# Antibody swaps against a helix-turn-helix protein

A glutamate on one helix of the target, a helix-turn-helix protein from Eubacteriales, meets the starting antibody Fv through both a salt bridge and hydrogen bonds. All structures and binding effects here are computed, not measured.

Target: MDGFGKRVLLLLGEIGYSQREFAKMIGVSEGALSRYLRDEREPKMEVIASMATALNTTTDYLLSGKKDKESFEETYRLVARGTSTMTDEEKTKLIKVLLNNGK

Starting design: VH: EVKLVESGGGLVQPGGSLKLSCAASGITVGDYGMSWVRQTPEKRLEWVAYIRSVNNRKYYPDTVKGRFTISRDNAKNSLYLQMSSLRSEDTAMYYCARLFGPEGSSEAPAVWGAGTTVTVSS VL: DIQMTQSPSSLSASLGGKVTITCKASQDIFDSLAWYQHKPGKGPRLLIQYASNLQPDIPSRFTGSGSGRDYSFSISNLEPEDIAIYYCLQRKPPFTFGGGTQLEIK

The two are predicted to dock like this:
């Protein structure tokens, strides 16, 4: 969980919660939270899910730093890889779908 | 040096539109929650838009919701405020800001730009 | 939304003196309060966050205190550079500012 504590601290600062307040919200002791934020103890997934909900983010972001815009990049890579085998007609159809919001 | 520079202010008629820009240096706008705040002629500060560091979630007070849109271009390291359906009460100095200071050791400081003036008048 | 009532709206004090500004929240904000200094031609400057946490490079003559709904900000040993408008900000979204306090030095 590289960078987990750092990401939680950043998001706490963005929404104005103290660590004491946050510990109460997610149902852990202040001591346990302090250890999680220093990466000295790994929280169970149940606790990580509670943190993500309270911080209005995802468990994927807290655990890995992955942000929502990565789904566009994955889609872009799939299209780029796939177009090397498409006919010009198939490429045209795909372009029309993308420009018309999937229609 | 951390610096935010707003631009795009000006005089506009009621009902008009304007897009404000904020160029950042010394801070990566994609890594932090970023805000637009305005100071009215009466010297009141009003927060008007916020974009989170994650998932690009956007928040607005009811006074501007549906009329203002905050956005960010990470490639240009820039923040924007698109304003539409402007009213005389939107007349203000508009600031781009990271409102809050560090919670941990490797965060950028709180920082505001010097502002750009928007005047909505007929 | 959380309303912030800041007092006084203006005040005048002598060099070397001390002033106190207050902010009252419409509900408990759990110390989630910041203080900003604003001088003409510049952007505001964060002085204190979480009610009492002095920011780096801010002189210790600036202090903050309070809890619950009631918060205070003080400047001691007033200097000419302290002429500014001061604002509190409650940090729980949606963010709301106090009405501001204009400080004059006479």
């Amino acid at each position: 969980m590289d960078g987990f504590g750092k990401r939680v601290l950043l998001l706490l600062g963005e929404i104005g919660y103290s660590q004491r307040e946050f510990a109460k919200m997610i149902g852990v002791s202040e001591g346990a939270l302090s250890r999680y934020l220093r990466d000295e103890r790994e929280p169970k997934m149940e606790v990580i899910a509670s943190m993500a909900t309270a911080l209005n983010t995802t468990t994927d972001y807290l655990l890995s730093g992955k942000k929502d815009k990565e789904s566009f990049e994955e889609t872009y890579r799939l299209v780029a890889r796939g177009t090397s085998t498409m006919t010009d007609e198939e490429k045209t159809k795909l372009i029309k779908v993308l420009l018309n919001n999937g229609k | 040096e951390v610096k935010l520079v707003e631009s795009g202010g000006g005089l506009v008629q009621p009902g008009g539109s304007l897009k404000l820009s904020c160029a950042a240096s010394g801070i990566t706008v994609g890594d932090y929650g970023m805000s637009w705040v305005r100071q009215t002629p009466e010297k009141r500060l009003e927060w008007v838009a916020y974009i989170r560091s994650v998932n690009n979630r956007k928040y607005y007070p009811d006074t501007v919701k549906g009329r203002f849109t905050i956005s960010r271009d990470n490639a240009k390291n820039s923040l924007y405020l698109q304003m539409s359906s402007l009213r005389s009460e939107d007349t203000a100095m508009y600031y781009c800001a990271r409102l809050f200071g560090p919670e941990g050791s490797s965060e950028a400081p709180a920082v505001w730009g010097a502002g750009t003036t928007v005047t909505v008048s007929s | 939304d959380i309303q912030m009532t800041q007092s006084p709206s203006s005040l005048s004090a002598s060099l070397g003196g001390k002033v106190t500004i207050t902010c009252k929240a419409s509900q408990d904000i759990f110390d989630s309060l910041a203080w900003y200094q604003h001088k003409p031609g510049k952007g505001p400057r964060l002085l204190i966050q979480y009610a009492s946490n002095l920011q780096p490079d801010i002189p210790s003559r600036f202090t903050g205190s309070g809890s619950g709904r009631d918060y205070s900000f003080s400047i001691s040993n007033l200097e000419p550079e302290d002429i500014a408008i001061y604002y509190c900000l409650q940090r729980k979204p949606p963010f709301t500012f106090g009405g501001g306090t204009q400080l004059e030095i006479k």

Numbering is sequential along each chain. Antibody residues are marked VH or VL, and unmarked residues are the target's. Each candidate is compared with the working design, the best so far.

## Candidate 1

Q: What does VH Arg52Tyr + VH Asn55Gly + VH Ala110Gly do?

A: It gives a large predicted loss, with no reliable pose. Previously, VH Arg52 salt-bridges Glu14 and hydrogen-bonds to the Leu55 backbone, while VH Asn55 bonds to the Asn56 backbone. Removing these polar anchors is a plausible cause.

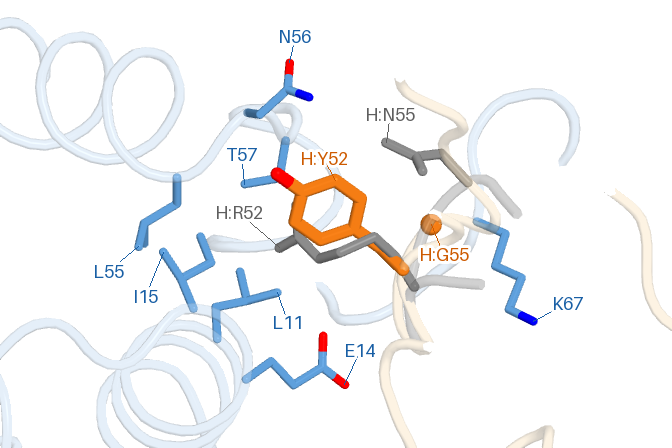
VH Arg52Tyr + VH Asn55Gly near Glu14, Leu55 and Asn56, with old side chains gray, new ones orange and target residues blue. Throughout, dashed lines are the polar contacts of just the one model drawn; only those that persist from model to model count as bonds in the text.

## Candidate 2

Q: How does VH Tyr32Asp + VH Ser53Asn fare?

A: It is predicted to bind much more weakly, and its placement is uncertain. The swaps may disturb both VH Tyr32's packing against Leu10 and VH Ser53's hydrogen bond to Glu14.

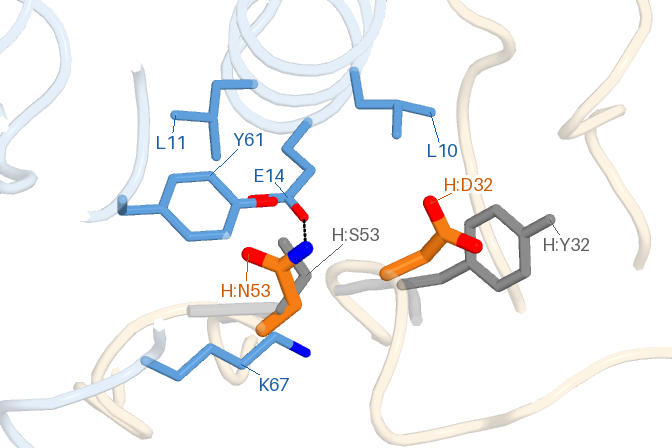
VH Tyr32Asp + VH Ser53Asn near Leu10 and Glu14.

## Candidate 3

Q: What follows from VL Tyr50Ser?

A: A large predicted loss follows, without a trustworthy pose. The tyrosine lies against Gly16 and Tyr17, hydrogen-bonding to the latter's backbone. Serine keeps a hydroxyl but is probably too short to cover this loop.

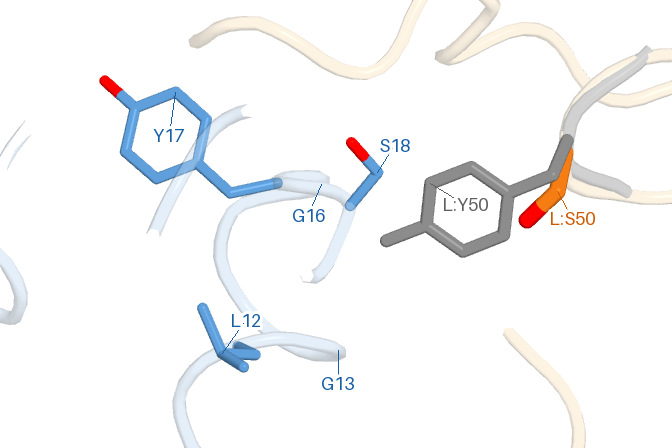
VL Tyr50Ser, overlaid on the earlier pose, near Gly16 and Tyr17.

## Candidate 4

Q: What about VH Ser53Asp + VL Phe30Tyr?

A: This is expected to be a much weaker binder, with no settled pose. Aspartate may repel Glu14, the serine's partner, though altering the VL ring against Glu21 could also contribute.

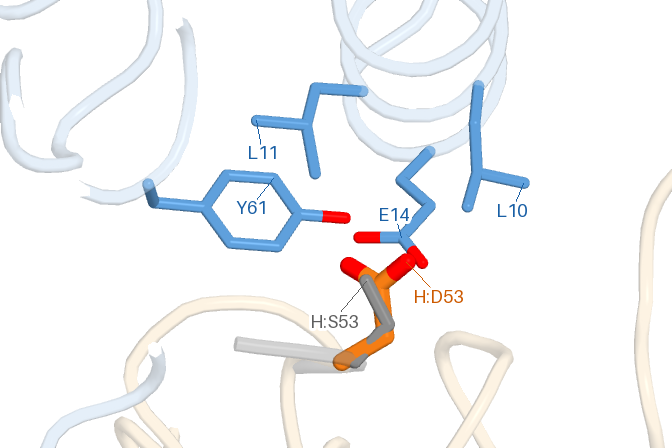
VH Ser53Asp, overlaid on the earlier pose, near Glu14.

## Candidate 5

Q: What does VH Asn55Arg do?

A: It is predicted to bind more tightly and becomes the working design. A hydrogen bond to Asn56's backbone gives way to one with its side chain, plus packing against Thr57, probably through arginine's longer reach. VH Arg52 also gains packing against Glu14, and VL Lys92 against Gly16.

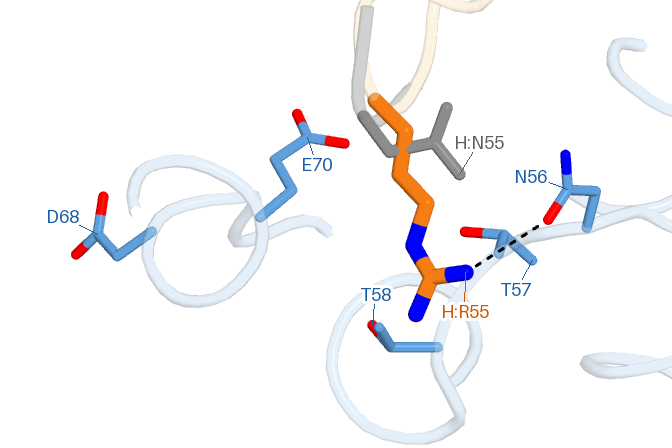
VH Asn55Arg near Asn56 and Thr57.

## Candidate 6

Q: How does VH Val54Asp + VH Arg55Gly + VL Tyr50Arg fare?

A: It is predicted to destabilize the complex greatly. VH Asp54 hydrogen-bonds to Thr57 but puts charge against Leu11 and Tyr61, probably a poor match. VH Gly55 loses the Asn56 bond, while VL position 50 only grazes the target before and after. Glu14 also loses its VH Arg52 salt bridge and its backbone bond with VH Tyr50.

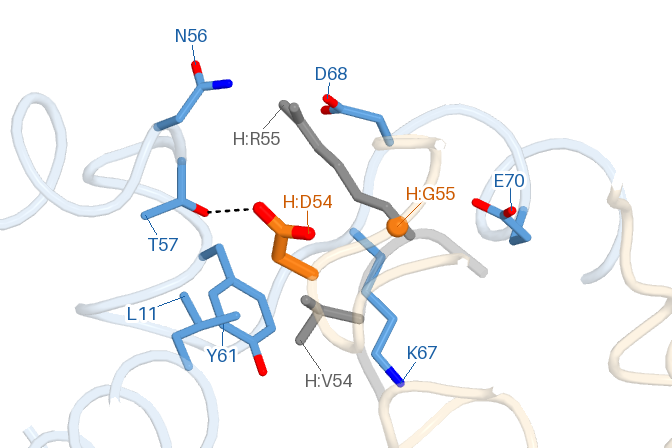
VH Val54Asp + VH Arg55Gly near Leu11, Asn56 and Tyr61.

## Candidate 7

Q: What comes of VH Val54Thr + VL Lys92Arg + VL Pro93Val?

A: The result is a predicted loss. VH Thr54 trades Tyr61 packing for a Thr57 hydrogen bond. VL Arg92 keeps the Glu21 salt bridge but shifts from Gly16 to Tyr17, and VL Val93 loses proline's contact with Ile15. Reduced nonpolar packing may outweigh the new bond.

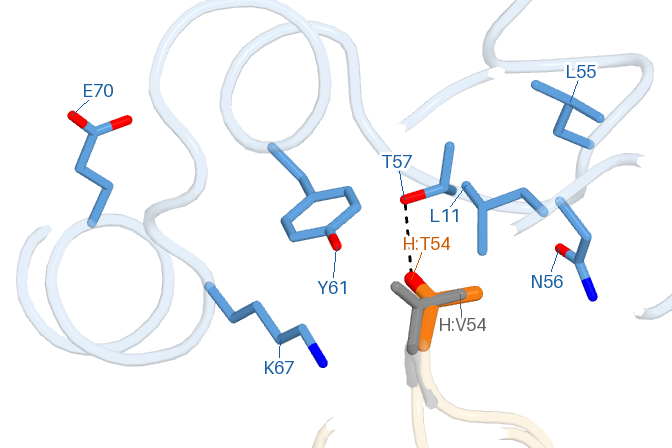
VH Val54Thr near Leu11, Thr57 and Tyr61.

## Candidate 8

Q: What about VH Arg57Leu + VL Phe30His?

A: A stronger binder is expected, and both swaps are kept. Like their predecessors, VH Leu57 rests against Asn56 and VL His30 against Glu21, while VH Arg55 loses its Thr57 packing. These contacts do not explain the gain.

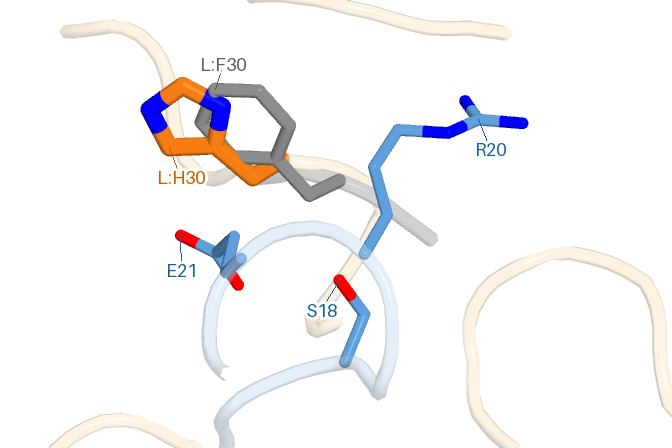
VL Phe30His near Ser18, Arg20 and Glu21.

## Candidate 9

Q: What follows from VH Gly33Ala + VH Gly104Ser + VL Leu33Val?

A: The swaps are predicted to stabilize the complex and join the working design. VH Ala33 keeps its backbone bond to Glu14 and adds packing there, VH Ser104 reaches Lys6, and VL Val33 makes no steady contact. VH Glu103 and VH Glu107 now meet Leu9 and Leu10, respectively. Broader coverage of this helix may outweigh VL Tyr50's lost bond to Tyr17.

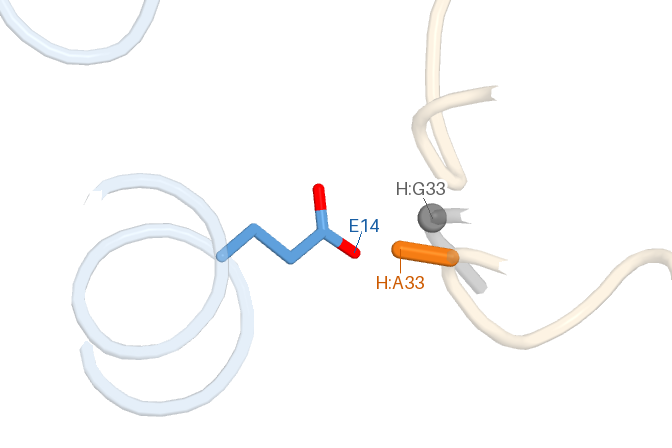
VH Gly33Ala beside Glu14.

## Candidate 10

Q: What does VH Asp31Glu do?

A: Predicted binding is essentially unchanged, so the swap is not kept. Either acid only brushes Leu10 and Lys67, so the extra length apparently adds little.

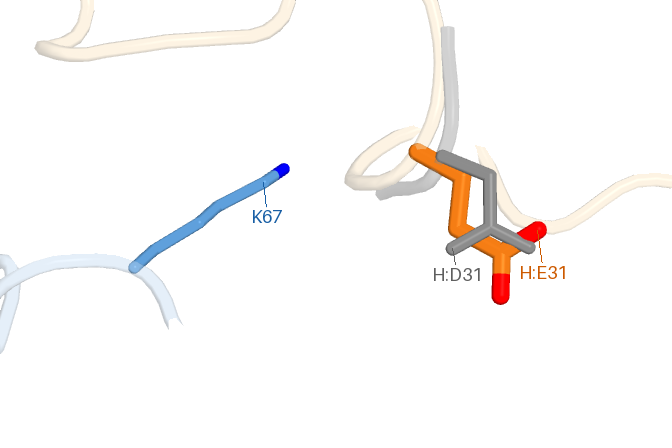
VH Asp31Glu beside Lys67.

## Candidate 11

Q: How does VH Ala33Gly + VL Lys92Gly fare?

A: It is predicted to bind far more weakly. Both glycines make backbone hydrogen bonds, but the packing against Glu14 and Gly16 and the Glu21 salt bridge disappear. VL Ser32 also loses its bond to Gly16. Backbone contacts seem unable to replace these side chains.

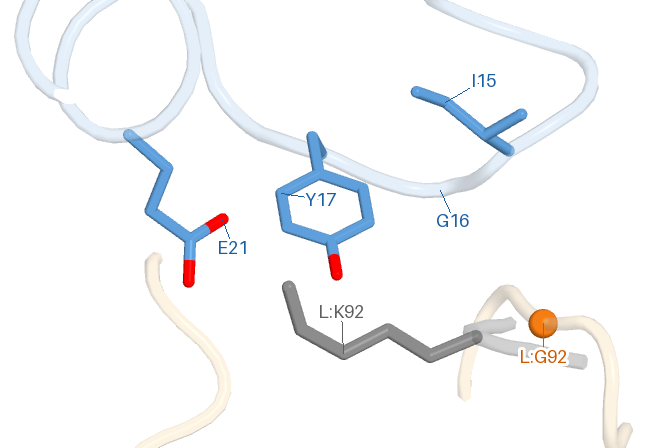
VL Lys92Gly near Gly16 and Glu21.

## Candidate 12

Q: What comes of VH Ser53Gln?

A: It brings a large predicted loss and no dependable pose. Serine bonds to Glu14 through its hydroxyl, and to Glu14 and Lys67 through its backbone. Glutamine is also polar but probably too long for this arrangement.

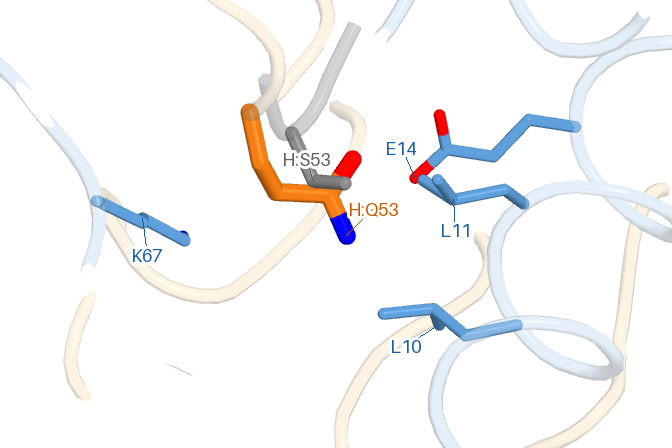
VH Ser53Gln, overlaid on the earlier pose, near Glu14 and Lys67.

## Candidate 13

Q: What about VH Arg52Leu?

A: A much weaker binder is expected, with its position unresolved. Leucine can reproduce neither arginine's salt bridge to Glu14 nor its hydrogen bond to the Leu55 backbone, suggesting that nonpolar bulk is insufficient here.

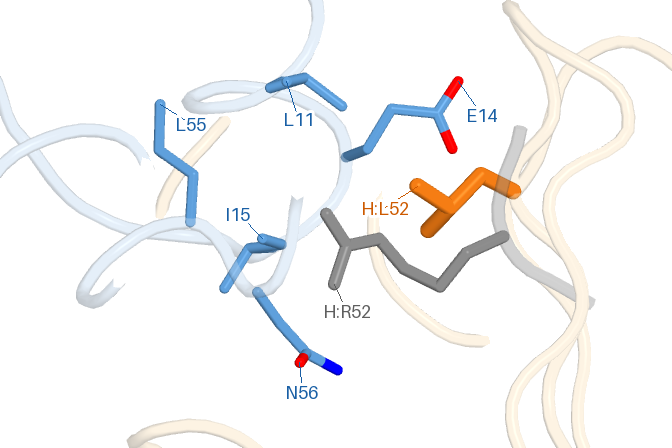
VH Arg52Leu near Glu14 and Leu55.

## Candidate 14

Q: What follows from VH Asp31Tyr + VH Tyr32Val + VH Val54Ile?

A: This candidate is predicted to bind more weakly. VH Tyr31 stays peripheral, and VH Ile54 keeps Leu11 and Tyr61 while adding Thr57. VH Val32 loses the ring's contact with Leu10, a plausible but unisolated cause.

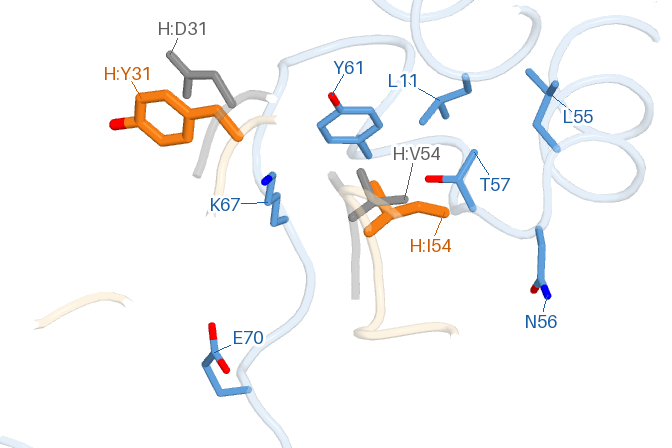
VH Val54Ile + VH Asp31Tyr near Leu11, Tyr61 and Lys67.

## Candidate 15

Q: What does VH Asp31Arg + VL Ser32Tyr do?

A: The pair is predicted to destabilize the complex severely, leaving no clear pose. Tyrosine may crowd the Gly16 backbone, where VL Ser32 hydrogen-bonds. Reversing the peripheral charge near Lys67 could also matter.

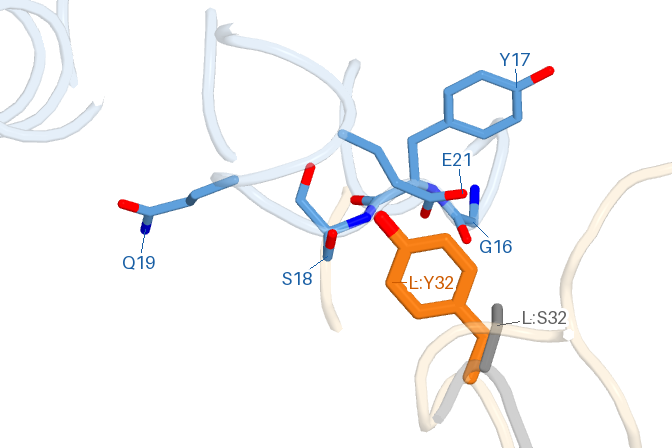
VL Ser32Tyr, overlaid on the earlier pose, near Gly16 and Tyr17.

## Candidate 16

Q: How does VH Ser53Glu + VH Arg55Lys + VH Glu107Arg fare?

A: The predicted loss is large, and the antibody cannot be placed reliably. The original residues contact Glu14, Asn56 and Leu10, respectively. A longer, acidic neighbour for Glu14 is a likely problem, although the effects are not separated.

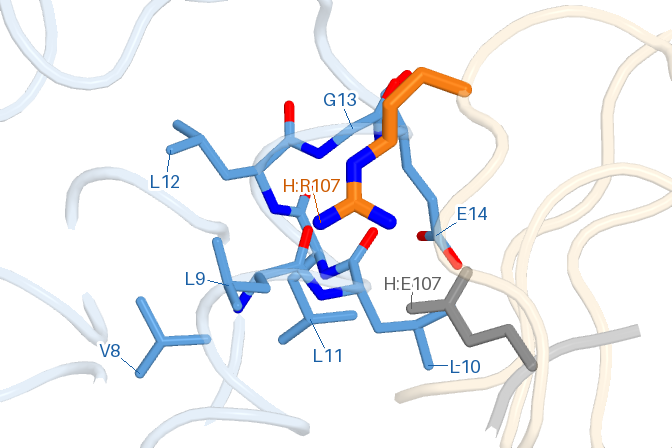
VH Glu107Arg, overlaid on the earlier pose, near Leu9 and Leu10.

## Candidate 17

Q: What comes of VL Arg91Gly + VL Lys92Arg?

A: It is predicted to bind much more weakly, with no convincing pose. Glycine removes the side chain that hydrogen-bonds to the Gly13 backbone. VL Arg92 retains the Glu21 salt bridge in candidate 7, so suspicion falls tentatively on the glycine.

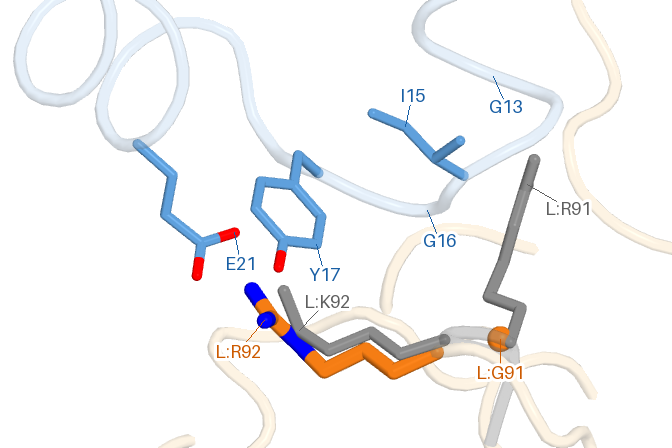
VL Arg91Gly + VL Lys92Arg, overlaid on the earlier pose, near Gly13 and Glu21.

## The final design

Candidate 9 is the overall best, a large predicted gain over the start with a confidently modelled interface. It carries VH Gly33Ala + VH Asn55Arg + VH Arg57Leu + VH Gly104Ser + VL Phe30His + VL Leu33Val.

Final design: VH: EVKLVESGGGLVQPGGSLKLSCAASGITVGDYAMSWVRQTPEKRLEWVAYIRSVRNLKYYPDTVKGRFTISRDNAKNSLYLQMSSLRSEDTAMYYCARLFGPESSSEAPAVWGAGTTVTVSS VL: DIQMTQSPSSLSASLGGKVTITCKASQDIHDSVAWYQHKPGKGPRLLIQYASNLQPDIPSRFTGSGSGRDYSFSISNLEPEDIAIYYCLQRKPPFTFGGGTQLEIK

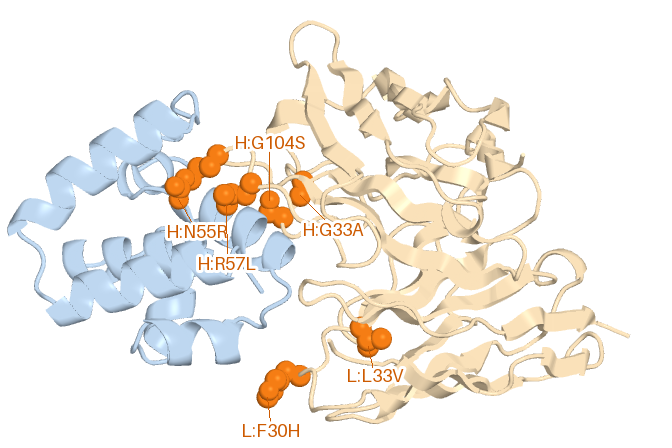
The final complex, with the target pale blue, the binder pale orange and side chains that differ from the start as orange spheres.

## What this target wants

The predictions favor surrounding Glu14 with a positive VH Arg52 and a small, hydroxyl-bearing VH Ser53. They also favor a long hydrogen-bond donor, VH Arg55, at Asn56, and VL Tyr50 over serine beside the Gly16 loop. Single swaps support each choice.

Combined swaps give less certain support to aromatic VH Tyr32 on Leu10, nonpolar VH Val54 on Leu11 and Tyr61, and small side chains at VH 33 and VH 104. They also favor compact VL Ser32 at Gly16, the donor VL Arg91 at Gly13, positive VL Lys92 at Glu21 and VL Pro93 against Ile15.

The predictions weigh against enlarging VH Ser53 or VL Ser32, placing acids at VH 53 or VH 54, and removing the basic side chains at VH 52, VL 91 or VL 92.